# A minibinder for a bacterial metal-dependent phosphohydrolase

Target sequence: MSTTDIVADIFDRFARNGHREYGESVTQEQHALQTAHLAEQDGADDLLVAAALLHDFGHLLHDEDAAAKGIDAIHEQIGAKFLSQHFAPEVVEPGRLHVQAKRYLCAVSRGYHATLSPASVRSLALQGGPFTADEIDAFRQNPHWKAAVRLRHWDDGGKDPQMQTPPLEHYRSHIAAGLQK

Starting binder sequence: SKYEKAMAALYEEMDALFREVQELKKELAAGGDPKEVMAKIEAALDEIESVLASMKMEVRREEIRKALGLQ

Backbone model:
């Protein structure tokens, strides 16, 4: 399979659906670009930057508004299912786990819980609340759990309507680097 | 303010983690299993790094509020 086909498909989905409201005054595309930009500024490698860019890609896989269909609750699972057909685990797993990383951080860090926006507090409840002790132990068994925690922090920061980021084209090489061989 | 409350909670958590590391150092000096104690120290350092990341994002959020006039 040509690597150009899947990369072109990703760019097309951003072009068609990236203007959807993420919430908190940014679009889905702005949120994706800001999360990837914060990852780069934090020194993440190319695959983790691609993971940051694509972590919410599940919201772009449907031609209808995801919020109207309730897709928000499982978007990371939908995105991970699609991306796993094309990308290495280093690109897919941090995003698949990024909601779990929020639940993890809320269970282990009172300080982190105190930083959540009202929207993030409401979504936490819908996502199952802070992890239990058993869930913490299970989460830490995944070899990508630390990457998911790093990604979670960038995700929390990617909500700035005034942030300037590189354009989507800047990330073409990061996306291509993450493709399965 | 929400900023002041969040930062106070983060500072308190940081202090607790440094105390935990000091206790683990004592356990190592007292003959605790080096492999087990070092793993606990590594876990505590990972938690410190995450608290620092939370502080960075909260400071950034406060800077955004100021820039947008959201007091």
């Amino acid at each position: 399979m040509s690597t150009t086909d899947i990369v072109a498909d990703i760019f097309d989905r951003f072009a068609r659906n990236g203007h959807r409201e993420y919430g908190e005054s940014v679009t889905q595309e702005q949120h994706a670009l800001q999360t990837a930009h914060l990852a780069e500024q934090d020194g993440a490698d190319d695959l983790l930057v691609a993971a940051a860019l694509l972590h919410d890609f599940g919201h772009l896989l449907h031609d209808e508004d995801a919020a109207a269909k309730g897709i928000d609750a499982i978007h990371e699972q939908i995105g991970a299912k699609f991306l796993s057909q094309h990308f290495a685990p280093e690109v897919v797993e941090p995003g698949r786990l990024h909601v779990q990383a929020k639940r993890y951080l809320c269970a282990v860090s009172r300080g982190y819980h105190a930083t959540l926006s009202p929207a993030s507090v409401r979504s936490l409840a819908l996502q199952g609340g802070p992890f239990t002790a058993d869930e913490i132990d299970a989460f830490r068994q995944n070899p990508h759990w630390k990457a998911a925690v790093r990604l979670r922090h960038w995700d929390d920061g990617g909500k700035d309507p005034q942030m300037q980021t590189p354009p989507l084209e800047h990330y073409r090489s990061h996306i291509a680097a993450g493709l399965q061989k | 303010s929400k900023y002041e409350k969040a930062m106070a909670a983060l500072y308190e958590e940081m202090d607790a983690l440094f105390r935990e590391v000091q206790e683990l150092k004592k356990e190592l000096a007292a003959g605790g299993d080096p492999k087990e104690v070092m793993a606990k120290i590594e876990a505590a350092l990972d938690e410190i790094e995450s608290v620092l990341a939370s502080m960075k994002m909260e400071v950034r959020r406060e800077e955004i509020r100021k820039a947008l006039g959201l007091q």

All structures and effects described here came from comparing computed models of the complex, and none was measured.

## Helix 1 and the target's Ala114 to Leu116

The first variant carried A6I, in binder helix 1, where Ala6 had packed against the target's Ala114 and Thr115. Predicted affinity was neither gained nor lost relative to the parent sequence, meaning the best design so far. Isoleucine touched the same residues, while the binder's Lys2 lost its hydrogen bonds to the target backbone. The swap was not kept.

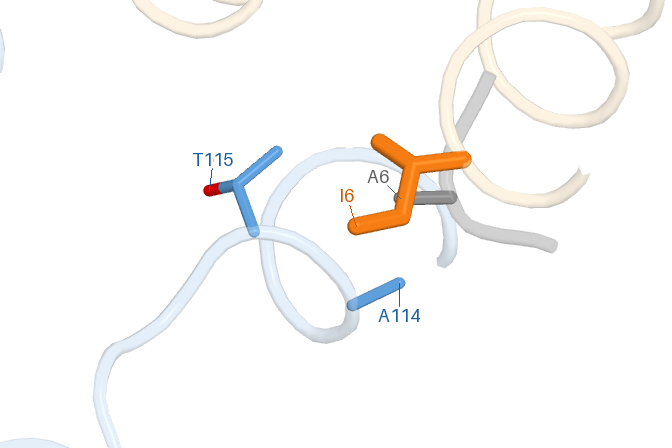
The A6I swap beside Ala114 and Thr115, with the old side chain in gray, the new one in orange and target residues in blue. Only one of the repeated predictions is pictured each time, with dashes for its possible hydrogen bonds; the text follows the consensus of the predictions, so the two can differ.

A6N put a polar amide in place of the same alanine. Following this swap, the modelled complex showed essentially unchanged binding. Asparagine touched only Thr115, and the Lys2 bonds again disappeared. Position 6 seemed tolerant of both size and polarity, and alanine stayed.

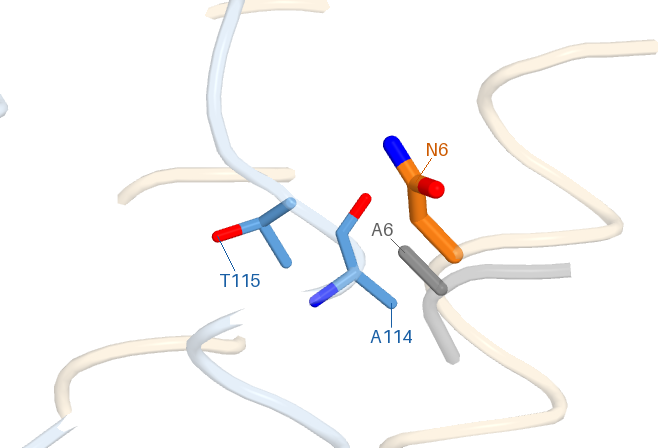
The A6N swap with the target's Ala114 and Thr115.

K2E reversed the charge of Lys2, which had hydrogen-bonded to the backbone of the target's Ala114 and Leu116. Against the parent sequence, it was predicted to make a poorer binder. Glu2 held no steady contact, although the binder's Glu58 now leaned on Thr115. Glutamate cannot donate hydrogen bonds to backbone carbonyls, but the position 6 variants had lost those bonds harmlessly, so the negative charge may also have mattered. Lysine was retained.

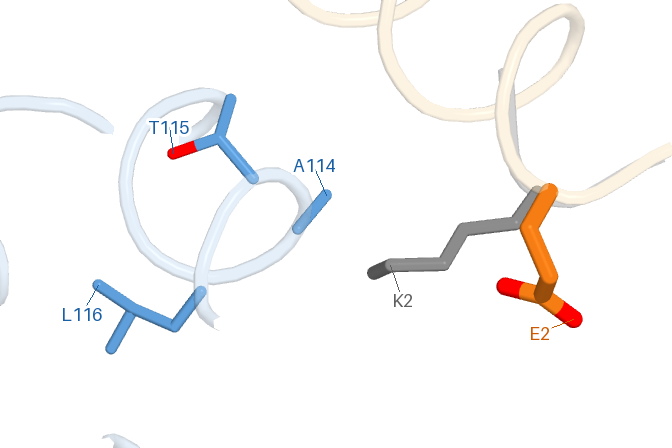
The K2E swap with the target's Ala114, Thr115 and Leu116.

## Helix 3 and the loop before it

R61T shortened Arg61 of binder helix 3, which had only grazed the target's Thr115 and Asp156. With threonine in place, predicted binding stayed about level. The new residue made no lasting contact, suggesting that the arginine had contributed little. The parent sequence stood.

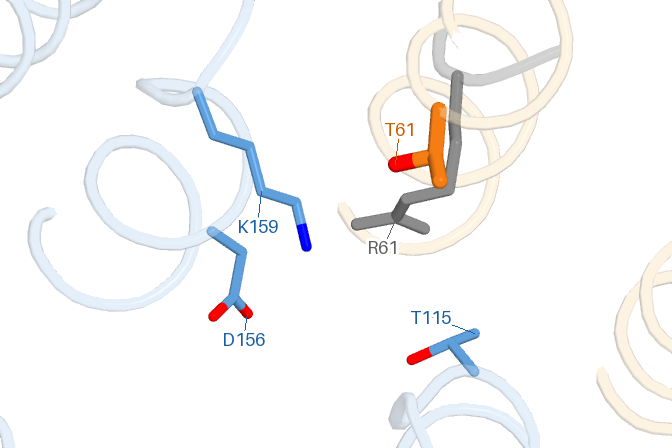
The R61T swap with the target's Thr115, Asp156 and Lys159.

The next variant combined M57V and R61M. The binder's loop residue Met57 had lightly touched the target's His153 and Gly157, and Arg61 had grazed Thr115 and Asp156. The modelled interface was plausibly far less stable, and the binder could not be placed with confidence. The tolerance of threonine at 61 cast suspicion on the branched valine in the loop, but neither swap was tested alone. Both were discarded.

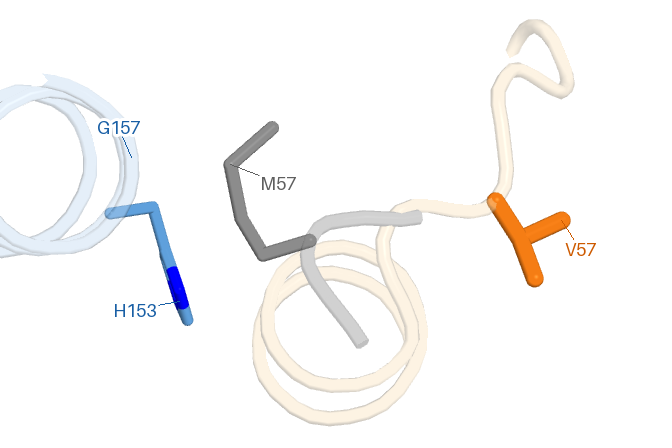
The M57V swap laid onto the parent's pose, with the target's His153 and Gly157.

## Helix 1 and the target's Ser109 to Gly111

E13D shortened Glu13 of binder helix 1, which had packed against and hydrogen-bonded to the target's Ser109 and also bonded to the backbone of Arg110 and Gly111. The swap was predicted to stabilize the complex. Aspartate kept the Ser109 and Gly111 contacts, though not the Arg110 bond, and the binder's Glu58 settled against Thr115. A shorter side chain has less freedom to lose on binding, which may explain the gain. This variant became the parent sequence.

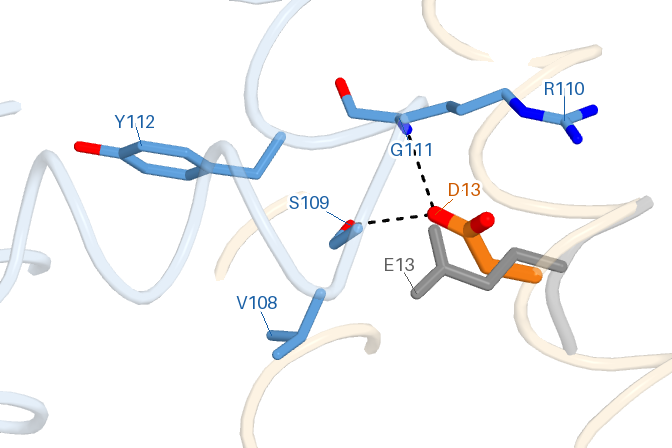
The E13D swap with the target's Ser109, Arg110, Gly111 and their neighbors.

Y11R replaced Tyr11, a helix 1 residue with no steady target contact. As a result, predicted affinity was gained. Arg11 had no steady contact either, so the interface offered no explanation. The swap was carried forward.

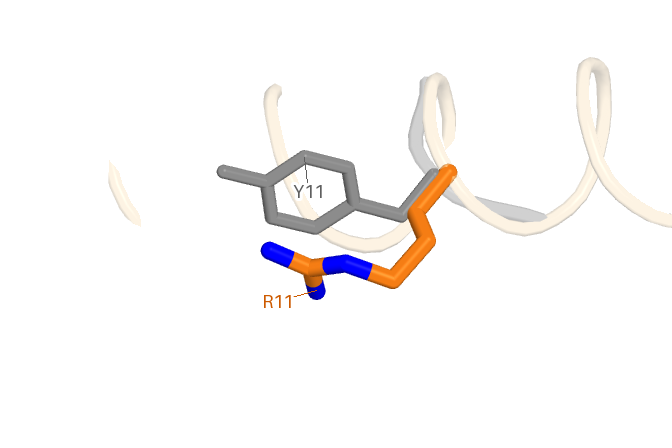
The Y11R swap, with no target residue near enough to be drawn.

D13M exchanged the aspartate bonded to the target's Ser109 and Gly111 for methionine. Following the swap, the modelled complex showed severely impaired binding, and no reliable pose emerged. Both acids had accepted hydrogen bonds from this stretch of the target, and a largely nonpolar side chain probably could not do their job. Asp13 remained.

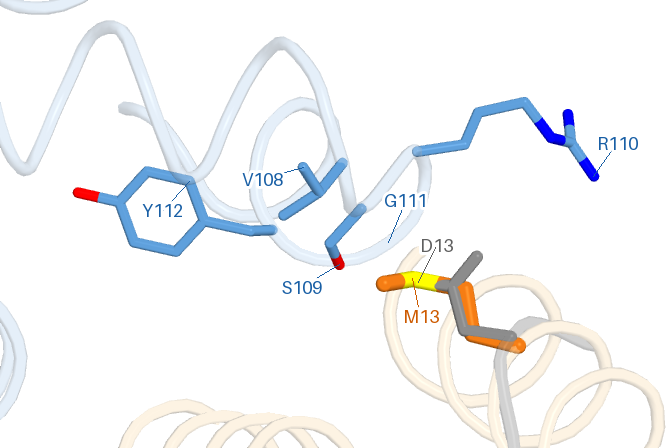
The D13M swap laid onto the parent's pose, with the target's Val108 through Tyr112.

E12A and E58R came together. Glu12 in helix 1 had made no steady contact, while the loop residue Glu58 had rested on the target's Thr115. Against the parent sequence, the pair was predicted to make a much poorer binder, with no dependable placement on the target. Both swaps made the binder more positive, which may have been unfavorable near the target's basic residues, but their effects could not be separated. Neither was kept.

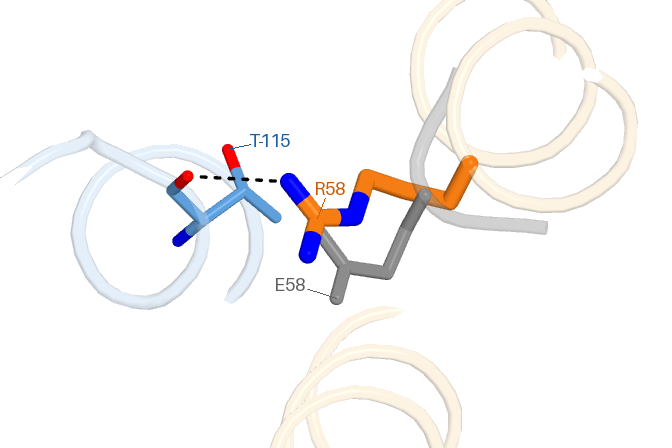
The E58R swap with the target's Thr115.

## Helix 2 and the surface around the target's His153

S50A removed the hydroxyl of Ser50 in binder helix 2, which had hydrogen-bonded to the target's His153 through both side chain and backbone. With alanine in place, predicted binding rose. Ala50 lightly touched Tyr104, Leu105, Val149 and His153, a largely nonpolar patch that may suit a methyl group better than a hydroxyl.

The binder also appeared to reseat. Its Asp46 gained a salt bridge to Arg140, Glu47 packed against Val108, and the Ser54 backbone bonded to His153, while the Lys2 bonds and the contact of Ala6 with Ala114 lapsed. This variant became the parent sequence.

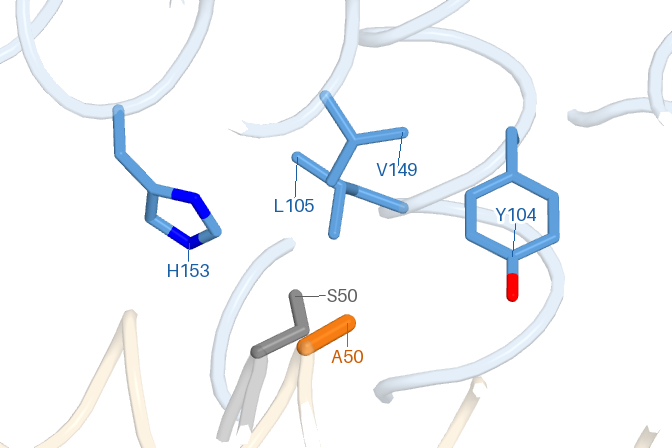
The S50A swap with the target's Tyr104, Leu105, Val149 and His153.

A43L was paired with K56R. Ala43 in helix 2 had brushed the target's Arg140, and the loop residue Lys56 had formed a salt bridge with Asp42. The modelled interface was plausibly as stable as before. Leu43 packed against Arg140 and Trp145, and the lapsed Lys2 and Ala6 contacts returned. However, Arg56 scarcely reached Asp42, Asp46 lost Arg140, and Glu47 left Val108. Gains and losses may have cancelled, and the pair was not adopted.

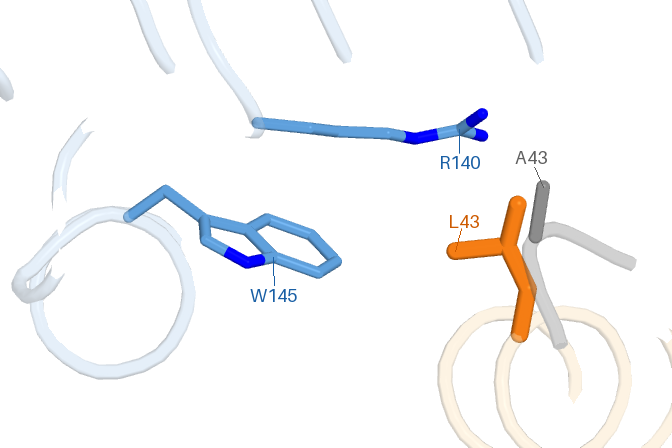
The A43L swap with the target's Arg140 and Trp145.

## Helix contacts with the target's Gly111, Lys146 and Gln162

L10I altered the shape of Leu10 in helix 1, which had lain against the target's Gly111. The swap was predicted to destabilize the complex. Isoleucine still touched Gly111, so no lost contact accounted for the result. Branching next to the backbone may have fitted less well or weakened the helix. Leucine stayed.

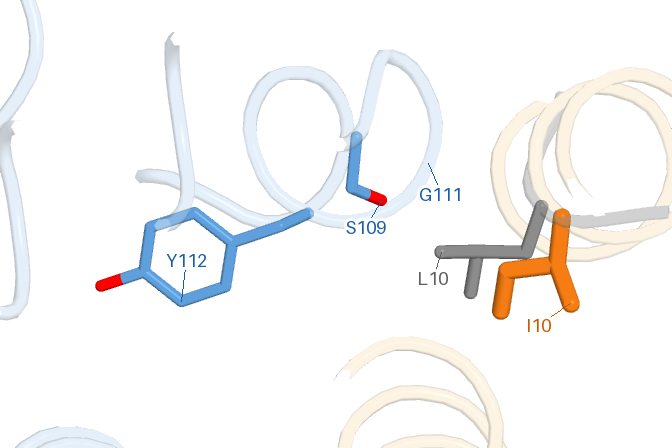
The L10I swap with the target's Ser109, Gly111 and Tyr112.

D46L replaced Asp46 in helix 2, which had formed salt bridges with the target's Arg140 and Lys146 and packed against Trp145. As a result, much of the predicted affinity was lost. Leucine preserved the tryptophan contact but could pair with neither basic residue, suggesting that charge was the main contribution here. Aspartate was retained.

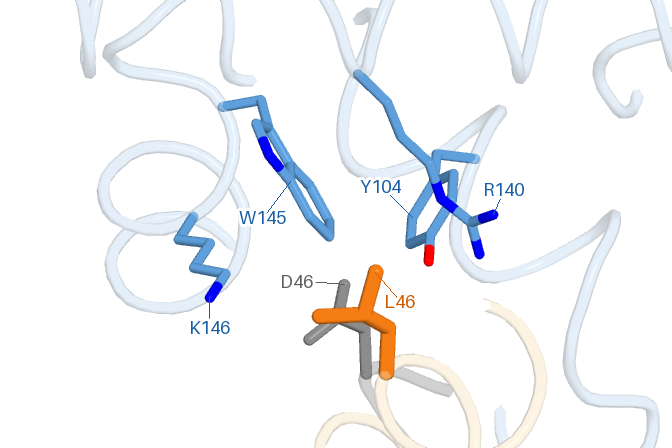
The D46L swap with the target's Tyr104, Arg140, Trp145 and Lys146.

L68M changed Leu68 in helix 3, which had rested against the target's Gln162. Following the swap, the modelled complex showed much the same binding. Methionine kept that contact, apparently an undemanding one. Elsewhere the binder's Met57 packed against Gly157, and Lys56 lost its bridge to Asp42. The parent sequence stood.

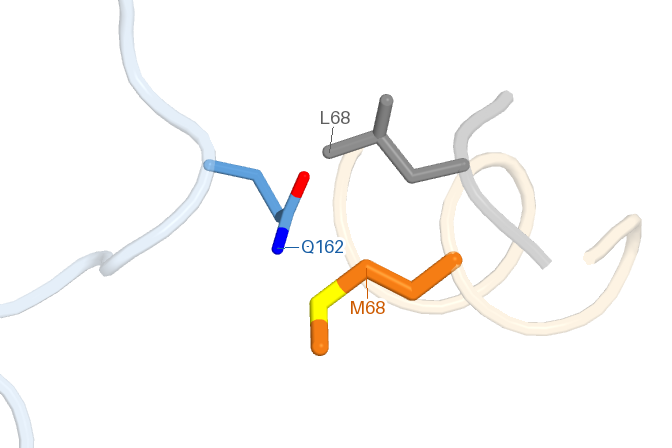
The L68M swap with the target's Gln162.

## The target's Val108 and Arg110

A9L and E47A were made together. Ala9 in helix 1 had just reached the target's Gly111, and Glu47 in helix 2 had packed against Val108. Against the parent sequence, the pair was predicted to make a better binder. Leu9 packed against Arg110, the binder's Glu12 formed a salt bridge with that arginine, and Ala47 kept the Val108 contact.

In exchange, the binder's Ser54, Lys56 and Arg61 lost their bonds to His153, Asp42 and Asp156, respectively, and Arg61 approached the like-charged Lys146. Covering the arginine and removing a charge beside the valine could each have helped, but neither was isolated. Both swaps were carried forward.

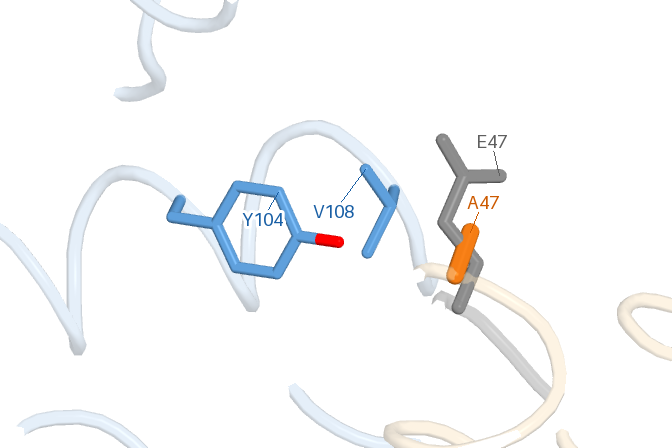
The E47A swap with the target's Tyr104 and Val108.

E12S and A47G trimmed Glu12, salt-bridged to the target's Arg110, and Ala47, packed against Val108. With both in place, predicted binding fell. Ser12 only skimmed Arg110, and Gly47 left Val108 and merely grazed Tyr104. The binder's Ser54, Lys56 and Glu58 regained earlier contacts and Arg61 moved away from Lys146, but this evidently did not compensate. The lost bridge, the lost packing or glycine's tendency to loosen a helix could each have contributed. The pair was dropped.

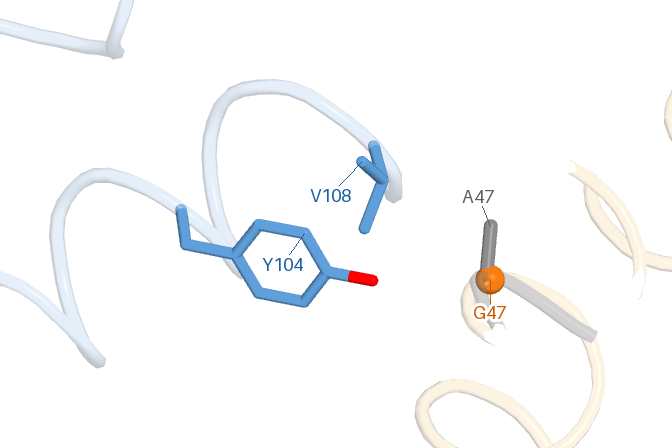
The A47G swap with the target's Tyr104 and Val108.

## The resulting interface

The best design carried A9L, Y11R, E13D, E47A and S50A. It was predicted to bind far better than the starting sequence, with a confidently modelled interface.

Final binder sequence: SKYEKAMALLREDMDALFREVQELKKELAAGGDPKEVMAKIEAALDAIEAVLASMKMEVRREEIRKALGLQ

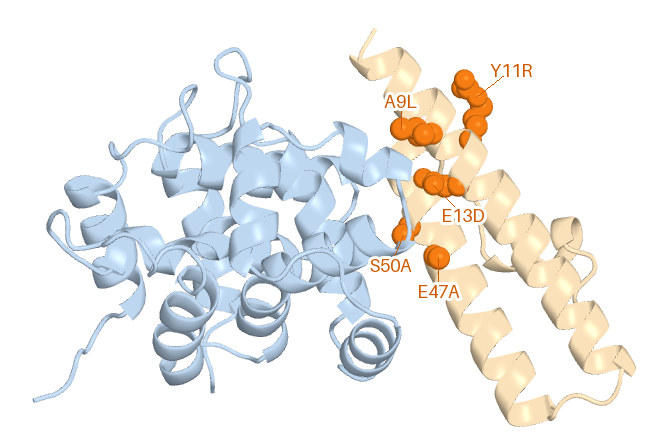
The whole final complex, with the target in pale blue, the binder in pale orange and side chains that differ from the start as orange spheres.

The predictions favored an acid on each of the first two binder helices. Position 13, preferably aspartate, hydrogen-bonded to the target's Ser109 and the backbone of Arg110 and Gly111. Asp46 paired with Arg140 and Lys146 while resting on Trp145. In the final model, the binder's Glu12 and Glu49 added salt bridges to Arg110 and Lys146, respectively, and Ser54 bonded to His153.

Around these polar contacts, the models favored leucine at binder position 10 against Gly111, alanine at 50 by the nonpolar patch, and lysine over glutamate at 2. Leu9 on Arg110 and Ala47 on Val108 were supported only as a pair, and Arg11 helped for no visible reason. Positions 6, 61 and 68 tolerated the single swaps tried.

Above all, the predictions argued against hydrophobic replacements for the acids at 13 and 46. They also disfavored isoleucine at 10 and the combinations M57V with R61M, E12A with E58R, and E12S with A47G.